User: The target is 3-methyl-2-oxobutanoate hydroxymethyltransferase: MQPSRSRLSPRSPDVSVTIRDLQAAKREGRRFVMLTAYDFPTARLLAEAEIPVILVGDSLGDNVLGYANTLPVTMAEMLHHARAVARGAPDLLLVGDMPFGAYHESCEQAIANAADLLKAGMHAVKVEGGGWVVDTVARLTQRGIPVMGHLGLTPQSVNAFGGMRVQGRSDGARERILTDARALEQAGAFAIVLEGVPRSLAAEATAALAIPTIGIGAGPDCDAQVLIIHDLLGITTHTRGQMPKFARVYADVGDTIVSAARTYADDVREGRFPDDAHSYH

The starting design is a 93-residue minibinder: GWSFDDFYDGDFDGDGENDEDLEQAALLAAFLHHYYNFPDETNDLLIELARNDGDLLDEVIEEFLSIYEANERLNPEEFEAFIREQAARARAR

Backbone model:
Amino acid sequence: MQPSRSRLSPRSPDVSVTIRDLQAAKREGRRFVMLTAYDFPTARLLAEAEIPVILVGDSLGDNVLGYANTLPVTMAEMLHHARAVARGAPDLLLVGDMPFGAYHESCEQAIANAADLLKAGMHAVKVEGGGWVVDTVARLTQRGIPVMGHLGLTPQSVNAFGGMRVQGRSDGARERILTDARALEQAGAFAIVLEGVPRSLAAEATAALAIPTIGIGAGPDCDAQVLIIHDLLGITTHTRGQMPKFARVYADVGDTIVSAARTYADDVREGRFPDDAHSYH
Amino acid sequence: GWSFDDFYDGDFDGDGENDEDLEQAALLAAFLHHYYNFPDETNDLLIELARNDGDLLDEVIEEFLSIYEANERLNPEEFEAFIREQAARARAR
Repeated sequence: MQPSRSRLSPRSPDVSVTIRDLQAAKREGRRFVMLTAYDFPTARLLAEAEIPVILVGDSLGDNVLGYANTLPVTMAEMLHHARAVARGAPDLLLVGDMPFGAYHESCEQAIANAADLLKAGMHAVKVEGGGWVVDTVARLTQRGIPVMGHLGLTPQSVNAFGGMRVQGRSDGARERILTDARALEQAGAFAIVLEGVPRSLAAEATAALAIPTIGIGAGPDCDAQVLIIHDLLGITTHTRGQMPKFARVYADVGDTIVSAARTYADDVREGRFPDDAHSYH
Repeated sequence: GWSFDDFYDGDFDGDGENDEDLEQAALLAAFLHHYYNFPDETNDLLIELARNDGDLLDEVIEEFLSIYEANERLNPEEFEAFIREQAARARAR
């Protein structure tokens, strides 16, 4: 007799994780998880770990490609990694990030790029922002493209400094987040990531919405949480130094990579590898 | 001192012009704290700049944007020192 499985774990090979599963989890008060992945083997291992949702994030820019931030990430790079993840975890709910510039010119641009992500094997796309982005989300959802929203201190929020300063503001950032969250839900978003917001704001947004909230740096009260896999595995400490405040390290994979490589190199230098077991005769 | 929650709650003692500088300082402080793990003391310096000399705050913002848009890695110690230098200039002016 097979043990009972979580409704938010990968099911048998004939059952995929769906958007409806996430929405049911919120209604039932059951938290779920999302993690990033950018390649085939990580995606397969996350499926084995029964992670229900994978984000192919534009964070591949700094975590995989060595960019200093996400601004340079292209649709071609996103599609390349999205295809690899889709091969590794076809039964999970796969969300593809729309990088900077992929939806900013027009709704027509956004629809074409989002469709390409779905063709790459994603089940949904993620876009950042509220305000004018709400209309873009509505256009995407009307076209049958599922959309995950993303609000708060998002990577693309840096664009608020680049000469697009707030003029004559009427509300604080808290009320802007709440207004945008409701508007994104009304536009048909199926979930919203809340990044870098106070716990009380995340709790208020979560209570105000029927769709799930997914927190990163937003406290424990969201319906779900997301982390970047490289932070979770302790790889980032070897490449970028100090960990973000909101991340917790669950393994020392960076150290493990270094140690394994050093041991192999020592074995080769000392003639210990290959031995007869690893040799043809 | 100034807290992460102050940005979201709009807890500024402001009129229109100073509110814009305070909001920009708070946003930069929140962004630096969230993405670069800058300490709370940096938040206080940015708020001090916004209150005393918006032009020097603009220099800090433009320096950050120059690094970010060039896709350069931010050196936290060097950038914090730059912020302290601008705050000292504001006190002298």

Where do they meet?

Expert: Binder helix 1 lies against target Ala173, Arg174 and Gly196 to Pro198. Helix 2 runs past target Leu153, Phe161 and Glu195. Helix 4 also meets Phe161, and the following loop reaches target Gly66 to Pro72. All structures and effects here are computed, and none is measured experimentally.

User: What does p.Asp19Trp/p.Phe31Val do?

Expert: Predicted affinity is essentially unchanged, so the starting design stays. In helix 2, Trp19 reaches target Gly168, where aspartate had no steady contact. Val31 keeps the contact with target Phe161 and adds Val158, without net benefit for the pair.

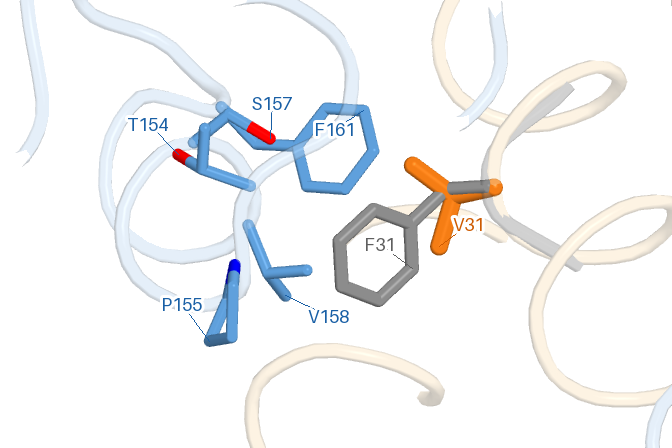
The swap p.Phe31Val near target Val158 and Phe161, with the old side chain gray, the new one orange and target residues blue. The close-ups each come from a single predicted structure, whose polar contacts are dashed; a bond that most other predictions lack is treated as absent in the text.

User: And p.Ala30Tyr/p.Phe64Leu?

Expert: This candidate underperforms badly in silico and is dropped. Binder Ala30 sat against target Leu153, and Phe64 in helix 4 against target Val158 and Phe161. No reliable pose emerges, so crowding by tyrosine or poorer coverage by leucine remains conjecture.

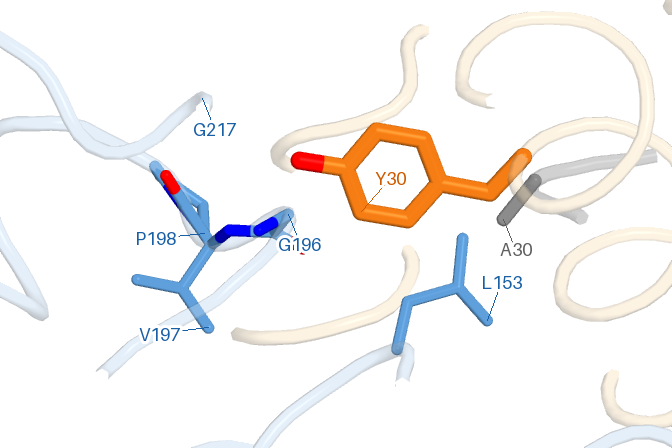
The swap p.Ala30Tyr near target Leu153 and Gly196.

User: What about p.Glu23Phe/p.Arg73Val?

Expert: The predicted effect is strongly negative, and it is discarded. Binder Glu23 formed a salt bridge with target Arg176, while Arg73 hydrogen-bonded to the backbone of target Gly66. Neither hydrophobic side chain can do that, though the new placement is too uncertain to interpret.

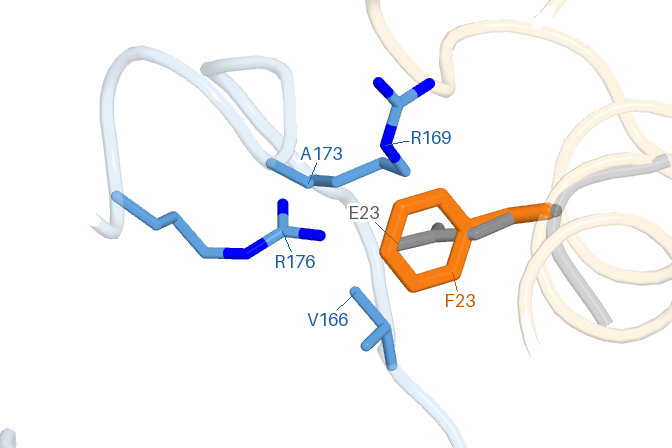
The swap p.Glu23Phe, laid onto the earlier pose, near target Val166 and Arg176.

User: How does p.His34Tyr/p.Leu49Ile fare?

Expert: It is predicted to bind more tightly and becomes the best design so far. Like histidine, Tyr34 in helix 2 nestles against target Leu153, Gly196 and Phe246 and hydrogen-bonds to Glu195. Its larger ring may fill the space better. Position 49 in helix 3 has no steady target contact, but its swap could still contribute.

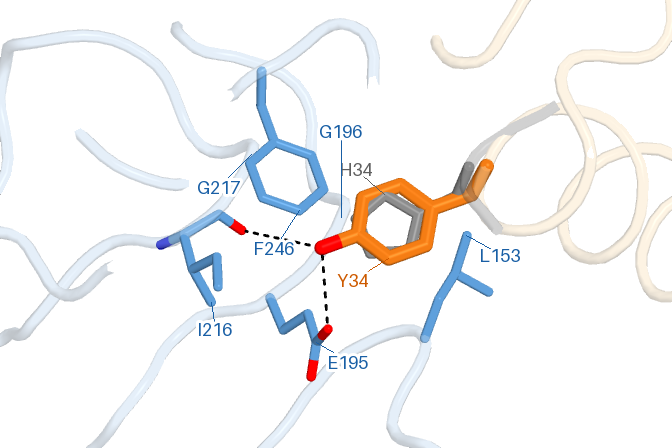
The swap p.His34Tyr among target Leu153, Glu195 and Phe246.

User: What follows from p.Phe4Ala/p.Tyr36Met?

Expert: Predicted affinity decreases sharply, so neither swap is kept. Phe4 in helix 1 rested on target Leu153, and alanine loses that contact. Binder position 36 only grazes target Gln242 either way, making the missing ring the likelier cause.

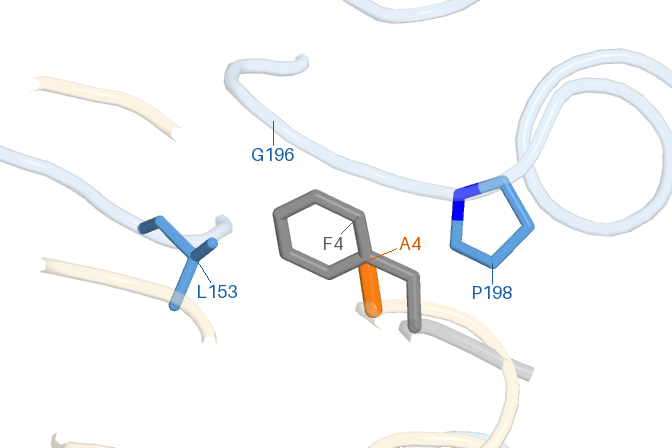
The swap p.Phe4Ala near target Leu153 and Pro198.

User: And p.Tyr8Phe/p.Leu65Met?

Expert: It is predicted to bind far more weakly and is set aside. Binder Tyr8 lay among target Ala173, Pro198 and Leu201, hydrogen-bonding to the Gly196 backbone, and Leu65 touched target Phe161. Phenylalanine lacks the hydroxyl, which may matter, but there is no trustworthy pose to inspect.

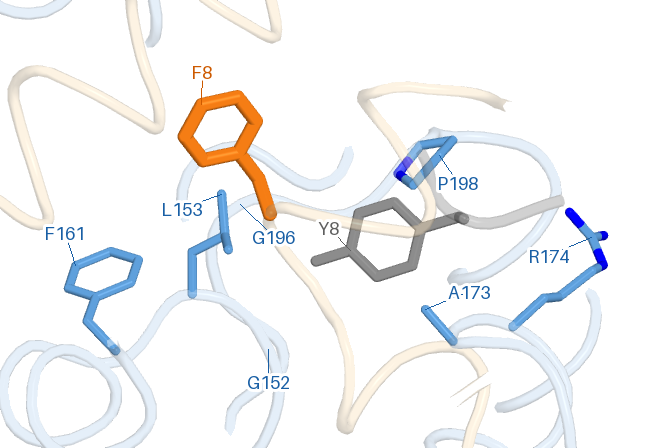
The swap p.Tyr8Phe, laid onto the earlier pose, near target Arg174 and Gly196.

User: What about p.Tyr8Leu/p.Gln24Tyr/p.Tyr34His?

Expert: This one underperforms by a wide margin in silico and is dropped. Binder Leu8 loses target Ile177, Val197 and the Gly196 hydrogen bond. Tyr24 bonds to the backbone of target Arg165, where glutamine reached Ala160, and His34 retains the Glu195 bond. The losses at position 8 are a plausible cause, though not isolated.

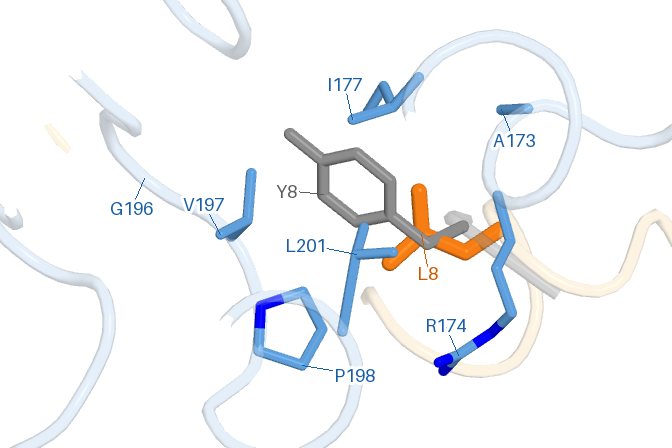
The swap p.Tyr8Leu near target Ile177, Gly196 and Pro198.

User: How about p.Phe31Leu/p.Tyr34Ile?

Expert: The predicted effect is negative, and the best design so far stands. Binder Leu31 keeps target Phe161 but loses Val158. Ile34 touches only target Phe246, giving up Leu153, Gly196 and the Glu195 hydrogen bond. A short, nonpolar side chain seems poorly suited to that pocket.

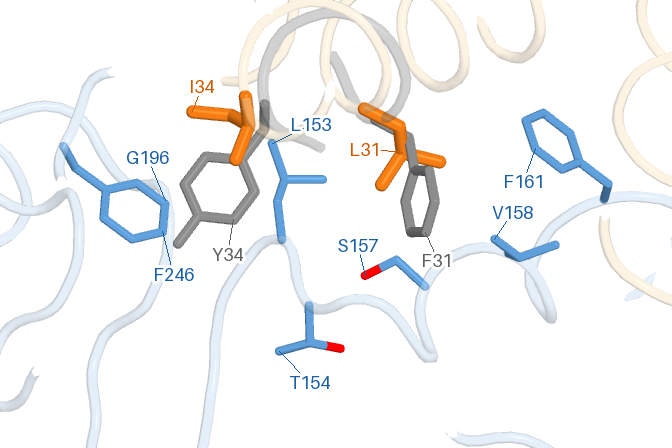
The swaps p.Tyr34Ile and p.Phe31Leu near target Leu153, Phe161 and Phe246.

User: And p.Glu23Met/p.Tyr35Phe?

Expert: Predicted affinity decreases, so both are left behind. Binder Met23 trades the salt bridge with target Arg176 for contact with Val166. Phe35 lies along target Leu153 to Pro155, without tyrosine's hydrogen bonds to Glu195 and the Leu153 backbone. Nonpolar contact apparently fails to replace these polar links.

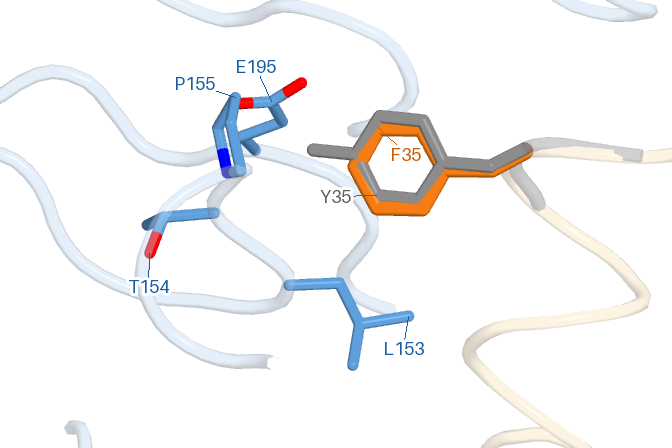
The swap p.Tyr35Phe near target Leu153 and Glu195.

User: What does p.Glu20Pro/p.Tyr36Arg do?

Expert: It is predicted to bind much more weakly and is discarded. Binder Pro20 loses glutamate's salt bridge with target Arg165 and, lacking a backbone NH, may disturb helix 2. Arg36 only brushes target Gln242, as tyrosine did, but both candidates replacing Tyr36 fare badly, so it may matter too.

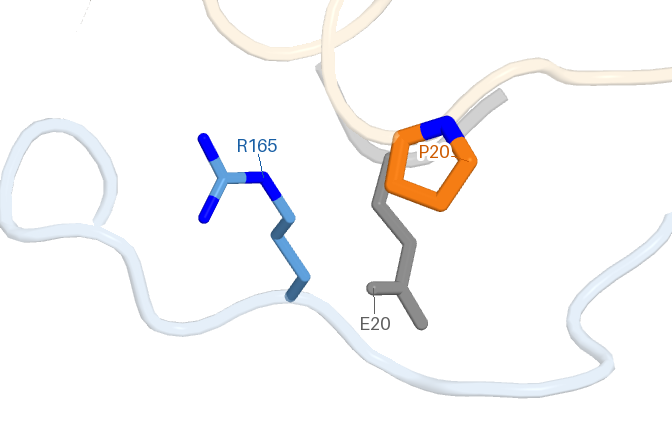
The swap p.Glu20Pro beside target Arg165.

User: What about p.Phe7Tyr/p.Leu28Val?

Expert: It outperforms the best design so far in silico and takes its place. Tyr7 in helix 1 still rests on target Ala173 and adds a hydrogen bond to Arg176. Val28 retains leucine's contact with target Phe161, and binder Glu23 gains a salt bridge with Arg165. The added polar links may explain the gain.

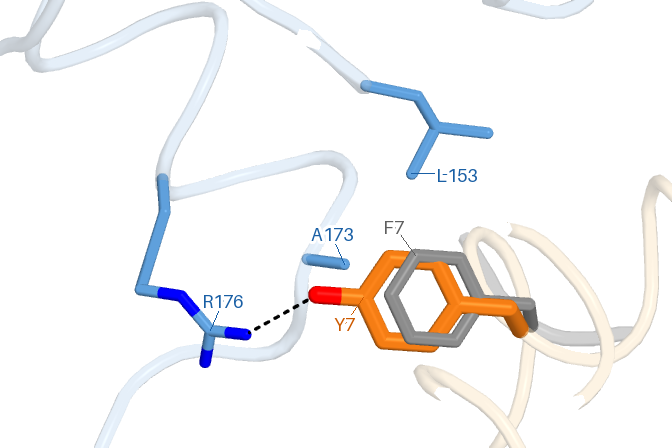
The swap p.Phe7Tyr near target Ala173 and Arg176.

User: And p.Tyr8Phe/p.Tyr35Ala?

Expert: Predicted affinity decreases steeply, and neither swap survives. No dependable pose is found. The pair removes binder hydroxyls that bonded to target Gly196, Leu153 and Glu195, plausibly costing two anchors at once.

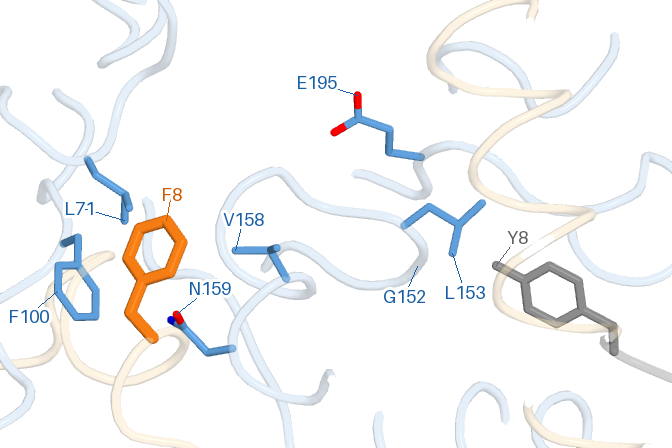
The swap p.Tyr8Phe, laid onto the earlier pose, with target Leu153, Val158 and Glu195.

User: How does p.Phe64Ala/p.Asn71Ala fare?

Expert: The predicted effect is heavily negative, so it is dropped. Binder Phe64 covered target Val158 and Phe161, while Asn71 in the loop hydrogen-bonded to the backbone of target Ala68 and Asn69. Alanine probably fills neither role, although the complex cannot be placed with confidence.

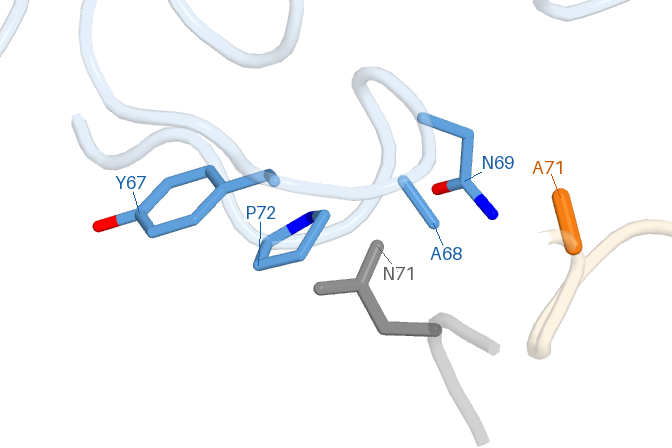
The swap p.Asn71Ala, laid onto the earlier pose, near target Ala68 and Asn69.

User: What about p.Gly1Ser/p.Asp5Glu/p.Phe31Tyr?

Expert: Predicted affinity increases, making this the best design so far. Binder position 1 still has no steady target contact, Glu5 meets target Pro198 as aspartate did, and Tyr31 keeps target Val158 and Phe161. These unchanged contacts do not explain the gain.

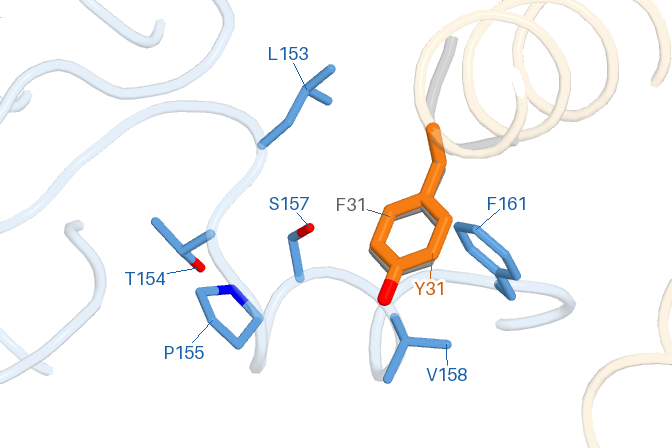
The swap p.Phe31Tyr near target Val158 and Phe161.

User: And p.Tyr8Glu/p.Arg73Ile?

Expert: This candidate underperforms severely in silico and is set aside. Binder Glu8 loses target Val197, Leu201 and the Gly196 hydrogen bond, and its charge probably suits this largely nonpolar pocket poorly. Ile73 gives up arginine's bonds to the backbone of target Gly66 and Tyr67.

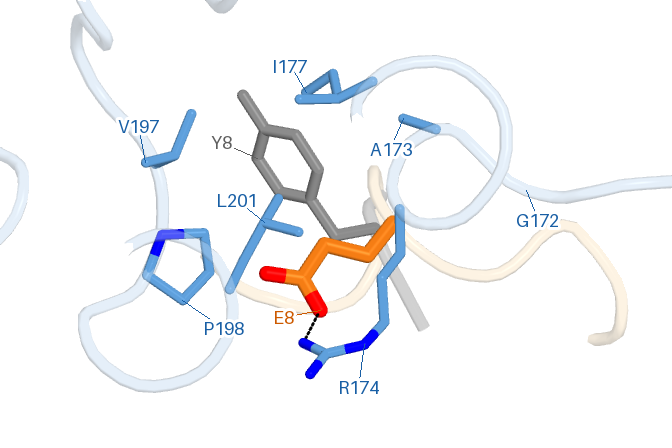
The swap p.Tyr8Glu near target Arg174, Val197 and Leu201.

User: What does p.Glu5Trp/p.Tyr34Phe/p.Tyr68Arg do?

Expert: It is predicted to bind more weakly and is not kept. Binder Trp5 spreads from target Pro198 onto Gly196 and Val197, while Phe4 loses those contacts. Phe34 stays in its pocket without the hydrogen bond to target Glu195. Arg68 in helix 4 loses target Leu71 but bonds to Asn159. Any of these losses could contribute.

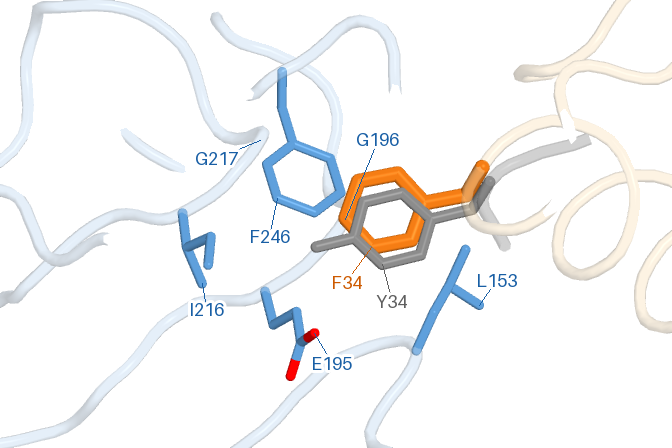
The swap p.Tyr34Phe among target Leu153, Glu195 and Phe246.

User: And p.Leu65Ser/p.Asn71Val?

Expert: The predicted effect is markedly negative, so it is discarded. Binder Ser65 leaves target Phe161, and Val71 loses all of asparagine's steady contacts with the target loop. Binder Phe64 also lets go of target Val158 and Phe161, suggesting that this end of the interface loosens.

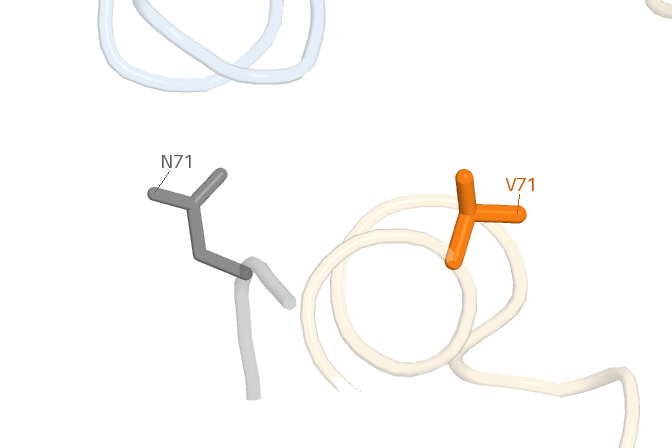
The swap p.Asn71Val, with the old binder laid onto the new pose and no target residue close enough to draw.

User: Which design is best overall?

Expert: The one carrying p.Gly1Ser/p.Asp5Glu/p.Phe7Tyr/p.Leu28Val/p.Phe31Tyr/p.His34Tyr/p.Leu49Ile, which has a confidently modelled interface and is predicted to bind far more tightly than the start: SWSFEDYYDGDFDGDGENDEDLEQAALVAAYLHYYYNFPDETNDLLIEIARNDGDLLDEVIEEFLSIYEANERLNPEEFEAFIREQAARARAR

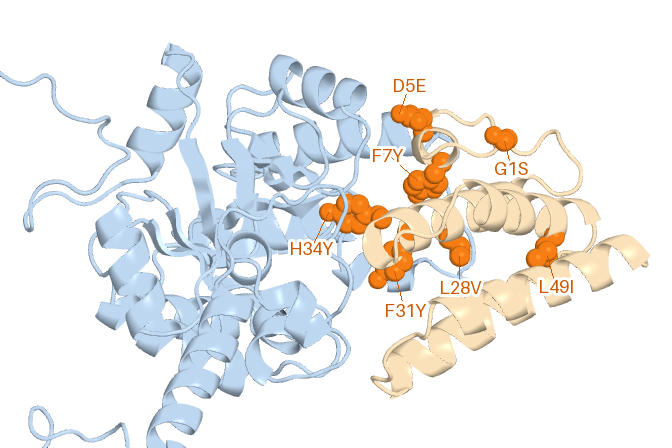
The final complex, with the target pale blue, the binder pale orange and side chains differing from the start as orange spheres.

User: What does this target want from a binder?

Expert: Swaps always come together, so single-position lessons are inferences. The predictions favor tyrosines that combine ring contact with hydrogen bonding: binder Tyr8 to the backbone of target Gly196, Tyr34 and Tyr35 to Glu195, and Tyr7 to Arg176.

They also favor binder Phe4 against target Leu153, and a largely nonpolar cover for target Phe161 from binder positions 27, 28, 31, 61, 64 and 65. Acidic binder residues at 20 and 23 suit target Arg165 and Arg176, while binder Asn71 and Arg73 hold the backbone of the target loop at Gly66 to Asn69.

They disfavor replacing Tyr8, removing hydrogen bonding at 34, 35, 71 or 73, shrinking Phe4 or Phe64, putting proline in helix 2, and possibly adding bulk at binder position 30.